The target is a DUF3168 domain-containing protein from Sphingomonas. Its binding site is a surface of strands and adjoining loops, with hydrophobic side chains alongside several acidic ones. The binder is a nanobody of 119 residues. All structures and outcomes described here come from computation, not from experiment.

Target sequence: MTDLTGAVQRALFAALSPVGGLPPVYSEVPIGANDLPEYPFTLLGDDQVTEVGGKDASIEEHTVAIHVIYQSTTKLTVRAAQDLVKGALHLQPITAAGAKLSNPTFQSGNLVLMDDGATYVGTQNFKLFAQPAG

Starting nanobody: QVKLQESGGGLVQPGESLTLSCAVSVRSFRSLDLGWYRQAPGKQREMVASISFIRITKYLDSVKGRFTVSRDNTKNTVKLQMNSLKPEDTAIYYCNAARSDFDGREEYWGQGTQVTVSS

Residues are numbered sequentially along each chain, not by an antibody scheme. At the start, the nanobody's CDR1 makes polar contacts: S28 hydrogen-bonds to target D46, while R30 forms a salt bridge with target E28 and a hydrogen bond to the backbone of target S27. CDR2 supplies the packing, with F53 against target H67, I54 against target I69 and M114, R55 against target I31, and I56 against target D116. Each step makes one or more swaps in the binder and is compared with the baseline, the best design so far.

The first step, S52->H in CDR2 with D101->N in CDR3, weakens predicted binding. S52 only grazes target M114, and D101 has no stable partner. The variant cannot be placed reliably on the target, so its new contacts are unknown. A histidine ring may be too large for the serine's place, but the two swaps cannot be judged separately.

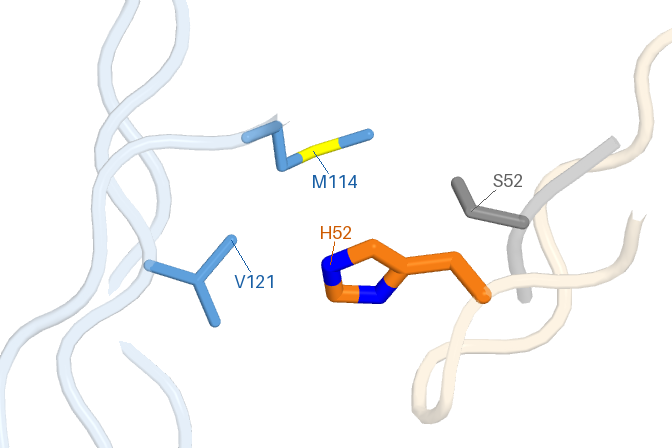
S52->H is shown with target M114 and V121, the old side chain in gray, the new one in orange and target residues in blue. Dashes in these pictures mark polar contacts in a single prediction; a bond that most other predictions lack is treated as absent in the text.

With S28->L in CDR1, modelled binding comes out weaker than for the baseline. Leucine has no hydroxyl to maintain the hydrogen bond to target D46, and no dependable pose emerges. Taking a polar partner away from a carboxylate and offering a hydrocarbon instead is a plausible cause.

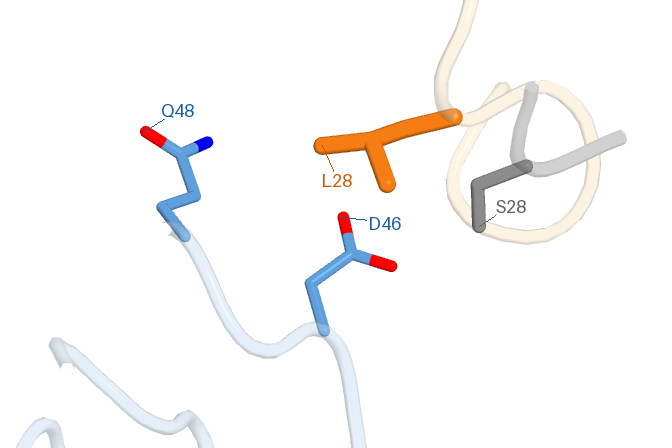
S28->L is shown with target D46 and Q48.

For S52->E and I56->V, both in CDR2, predicted binding is lower. The old side chains lie at target M114 and D116, respectively, and the placement of the new ones is uncertain. Glutamate could be repelled by the target's acidic D115 and D116, although the shortening of I56 might also contribute.

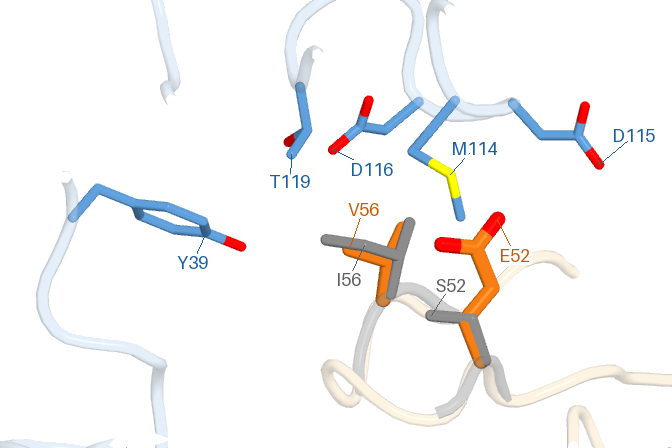
I56->V and S52->E are laid onto the earlier pose, with target Y39, M114, D115, D116 and T119.

Where I54->Y is made in CDR2, computed affinity falls sharply. Isoleucine rests against the hydrophobic target residues I69 and M114, whereas the tyrosine variant finds no convincing fit. This patch probably suits a compact aliphatic group better than a long, rigid ring with a polar tip.

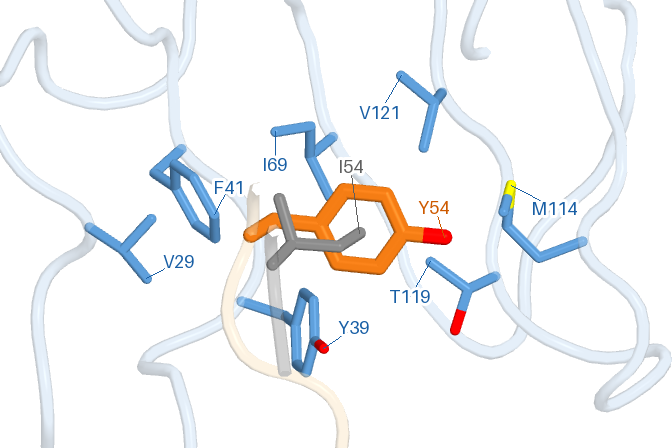
I54->Y is shown among target V29, Y39, F41, I69, M114, T119 and V121.

Once S31->D is introduced in CDR1, the predicted interaction stays about as strong. Serine's faint contact with target D46 disappears, and aspartate finds no lasting partner. The pose shifts, however, so that binder R30 lies against target Q48 and hydrogen-bonds to target N125 and the backbone of target T63. A similar outcome can thus conceal a different arrangement. The swap is not kept.

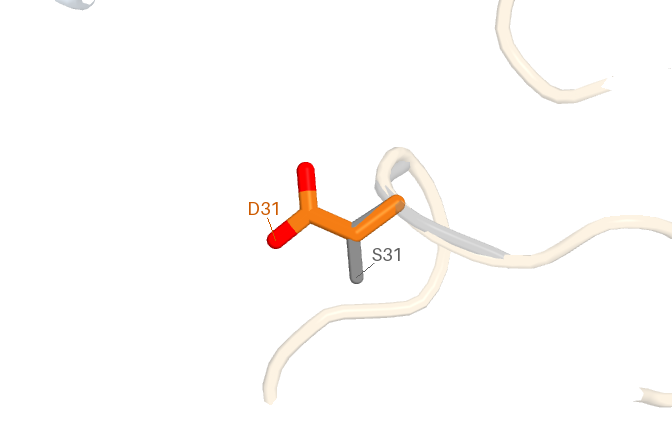
S31->D is shown with the old binder laid onto the new pose and no target residue close enough to draw.

Pairing F53->Y in CDR2 with F102->T in CDR3 weakens modelled binding. In the baseline, F53 leans on target H67 and F102 brushes target S108 and N125; the variant's pose is unresolved. One swap adds a hydroxyl to a packed ring and the other removes a ring altogether, so either could be responsible.

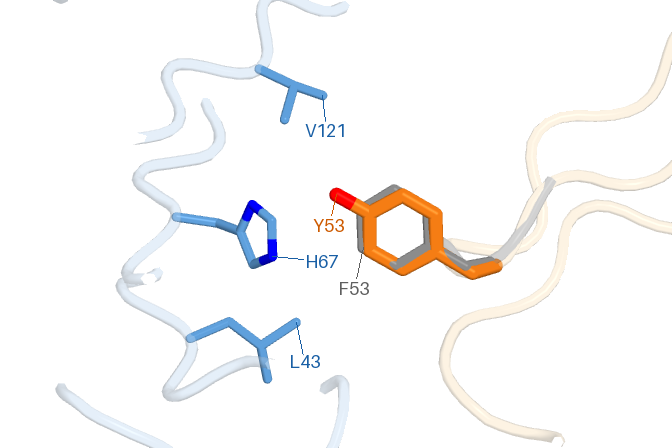
F53->Y is laid onto the earlier pose, with target L43, H67 and V121.

With R30->M in CDR1, binding is predicted to be weaker than for the baseline. Methionine is long and flexible like arginine, but its side chain can supply neither the salt bridge to target E28 nor the hydrogen bond to the backbone of target S27. No reliable pose results, and the missing charged tip is the likely reason.

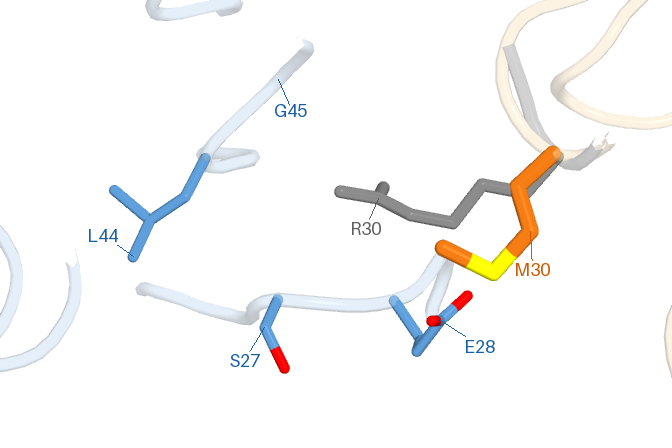
R30->M is laid onto the earlier pose, with target S27, E28, L44 and G45.

For S31->R in CDR1 with K58->W in CDR2, computed binding is lower. S31 and K58 make only light contact with target D46 and D115, respectively, and the variant has no well-defined placement. Arginine near an acid looks attractive on charge alone, but both swaps add bulk, and tryptophan removes a positive charge near another acid. Their separate effects are unknown.

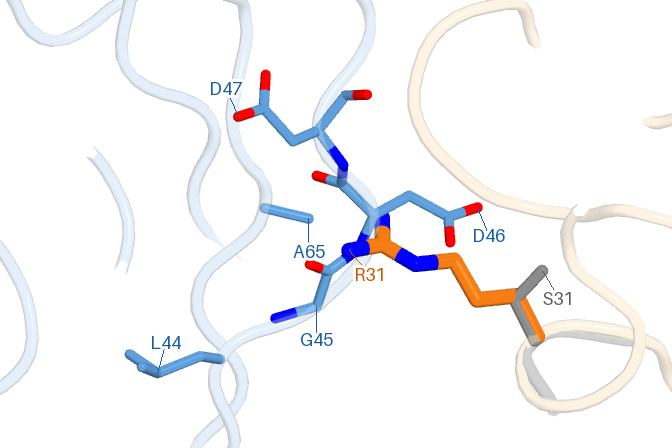
S31->R is laid onto the earlier pose, with target L44, G45, D46, D47 and A65.

Where K58->S is made alone, expected affinity slips. The lysine only just reaches target D115, yet without it the pose becomes uncertain. Opposite charges attract without close packing, so K58 may contribute more than its slight contact suggests.

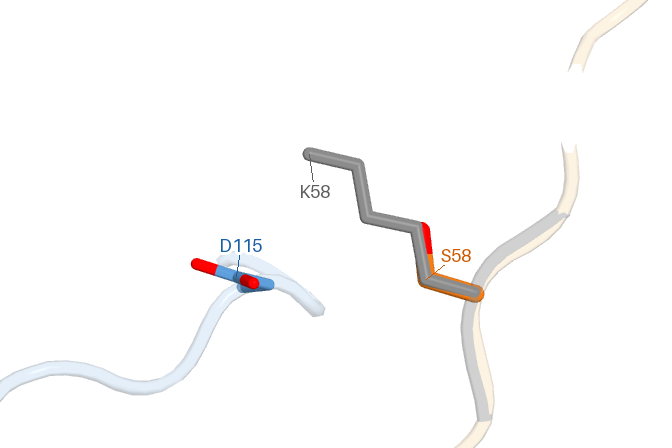
K58->S is laid onto the earlier pose, with target D115.

Once I54->R is introduced, the modelled interaction weakens greatly. Isoleucine's packing against target I69 and M114 gives way to a complex with no trustworthy arrangement. Burying a charge among hydrophobic groups is generally costly. Taken with the tyrosine result, this suggests that the position has little tolerance for larger, more polar side chains.

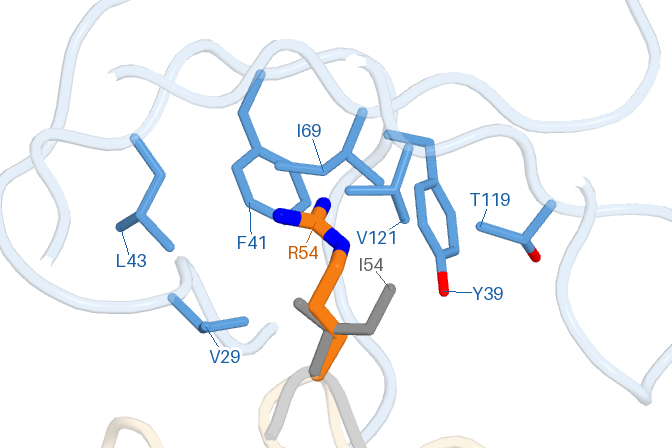
I54->R is laid onto the earlier pose, with target V29, Y39, F41, L43, I69, T119 and V121.

R55->Y in CDR2 greatly strengthens predicted binding. Arginine rests on target I31, while tyrosine covers both V29 and I31 in that target loop. Elsewhere, binder R30 gains a hydrogen bond to the backbone of target L44. A broad aromatic face probably matches these hydrophobic side chains better than a flexible, charged chain does. Tyrosine thus has opposite effects at neighboring binder positions, a reminder to consider each one's surroundings. This design becomes the baseline.

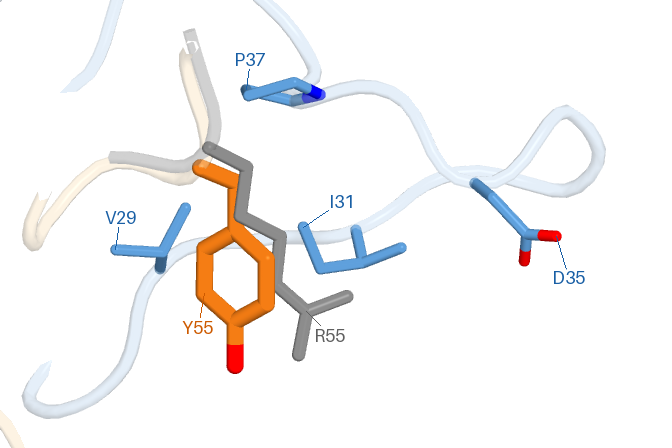
R55->Y is shown with target V29, I31, D35 and P37.

With R27->P and S31->G in CDR1, computed binding comes out far weaker than for the new baseline. Proline loses arginine's glancing contact with target V49. S31 now sits against target D46, which glycine hardly reaches, and binder I56 also loses its packing on target D116. Proline restricts a backbone and glycine loosens it, so the pair may disturb the loop in a way that extends to CDR2.

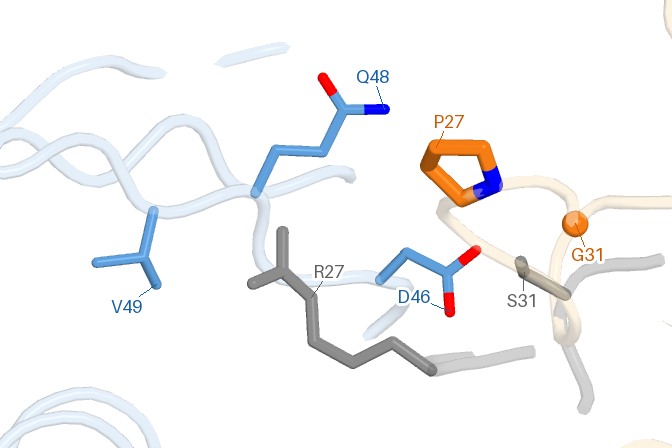
S31->G and R27->P are shown with target D46, Q48 and V49.

For A98->V in CDR3, predicted binding is higher. Neither side chain makes a sustained contact with the target, so direct contacts do not explain the gain. Binder R27, however, acquires a salt bridge with target D46. Valine may act indirectly by adjusting how the binder's loops sit. V98 joins Y55 in the baseline.

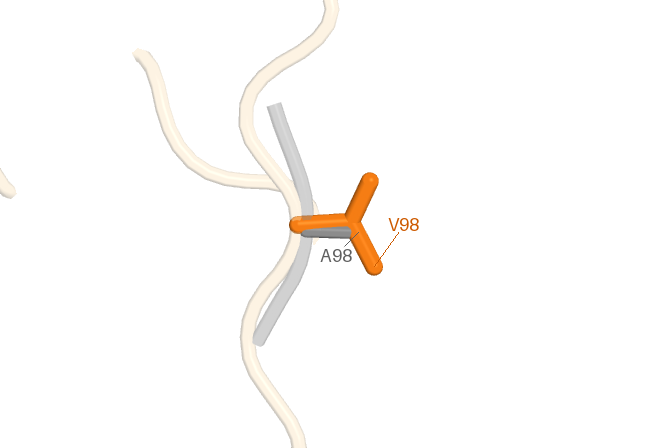
A98->V is shown with no target residue close enough to draw.

Where S52->I is made, modelled affinity drops steeply. Serine just meets target M114, and the isoleucine variant cannot be positioned with confidence. A hydrophobic neighbor might seem to invite a hydrophobic swap, but histidine, glutamate and isoleucine are all larger than serine, and all appear in poorer designs. Limited room or a need for the hydroxyl would fit each case, though only this step isolates the position.

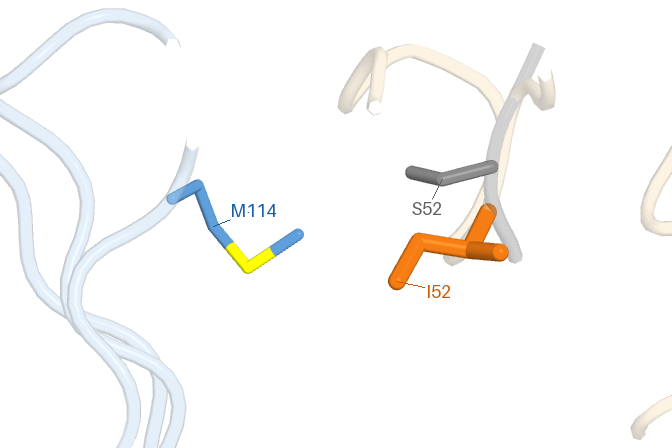
S52->I is shown with target M114.

Once I56->V in CDR2 and D101->Q in CDR3 are introduced, the predicted interaction strengthens. Valine keeps the packing that isoleucine now has on target M114 and D116, and adds target T119. Aspartate only skims target N125, whereas Q101 hydrogen-bonds to it through its own backbone and lies against target H67. Removing a negative charge may also help at this acidic site. Neither swap can take the credit alone, and both enter the baseline. V56 appeared earlier in a poorer design with E52, which casts suspicion on that glutamate, although the baseline was different then.

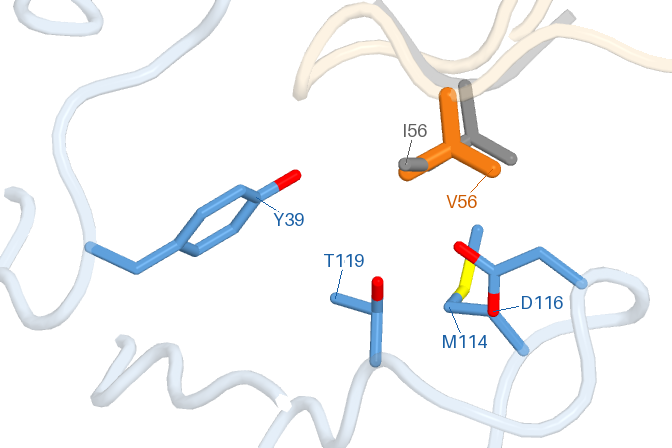
I56->V is shown with target Y39, M114, D116 and T119.

S28->Y in CDR1 weakens computed binding. Tyrosine gives up serine's hydrogen bond to target D46, instead lying against target D46 and Q48 and hydrogen-bonding to the backbone of target V49. Binder S31 gains a hydrogen bond to target D46, but binder R27 loses its salt bridge there. The added contacts apparently do not repay the disruption around this acid, and the swap is not kept.

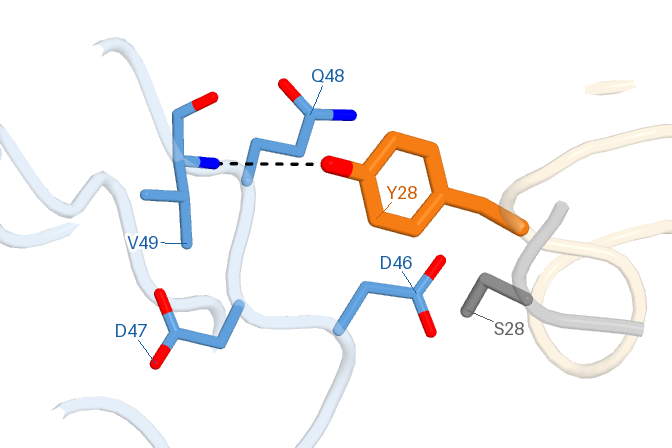
S28->Y is shown with target D46, D47, Q48 and V49.

The best design overall carries R55->Y, I56->V, A98->V and D101->Q. It is predicted to bind far better than the starting nanobody, and its interface is modelled with confidence.

Final nanobody: QVKLQESGGGLVQPGESLTLSCAVSVRSFRSLDLGWYRQAPGKQREMVASISFIYVTKYLDSVKGRFTVSRDNTKNTVKLQMNSLKPEDTAIYYCNAVRSQFDGREEYWGQGTQVTVSS

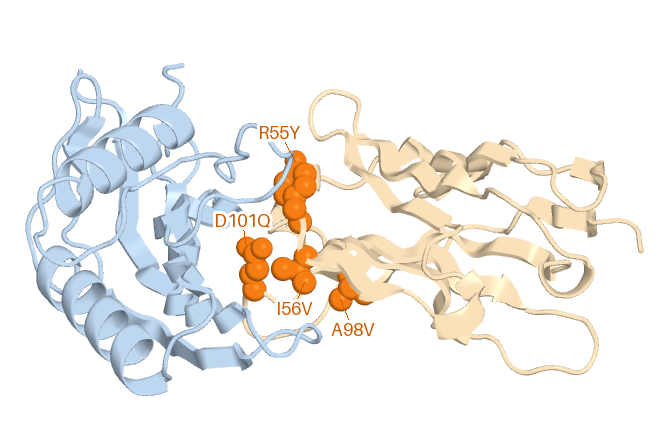
The whole final complex is shown with the target in pale blue, the binder in pale orange and the side chains that differ from the start as orange spheres.

Against this target, the predictions favor a hydrophobic CDR2 with side chains of well-matched size. Binder F53 sits on target L43 and H67, the aliphatic I54 on target V29, I69 and M114, the aromatic Y55 on target V29 and I31, and the compact V56 on target M114, D116 and T119. Tyrosine at binder position 55 gives the clearest gain.

Around this packing, the predictions favor positive charges and hydrogen-bond donors. Binder R27 and the small, polar S28 engage target D46, binder K58 forms a salt bridge with target D115, and binder R30 hydrogen-bonds to the target backbone at S27, L44 and G45. In CDR3, V98 appears to help indirectly, the neutral Q101 meets target H67 and N125, and the ring of F102 lies across target D46, Q48, T63 and N125.

The swaps to avoid in the binder, on this computed evidence, are larger side chains at 28 and 52, tyrosine or arginine at 54, loss of the positive charge at 30 or 58, and proline at 27 combined with glycine at 31.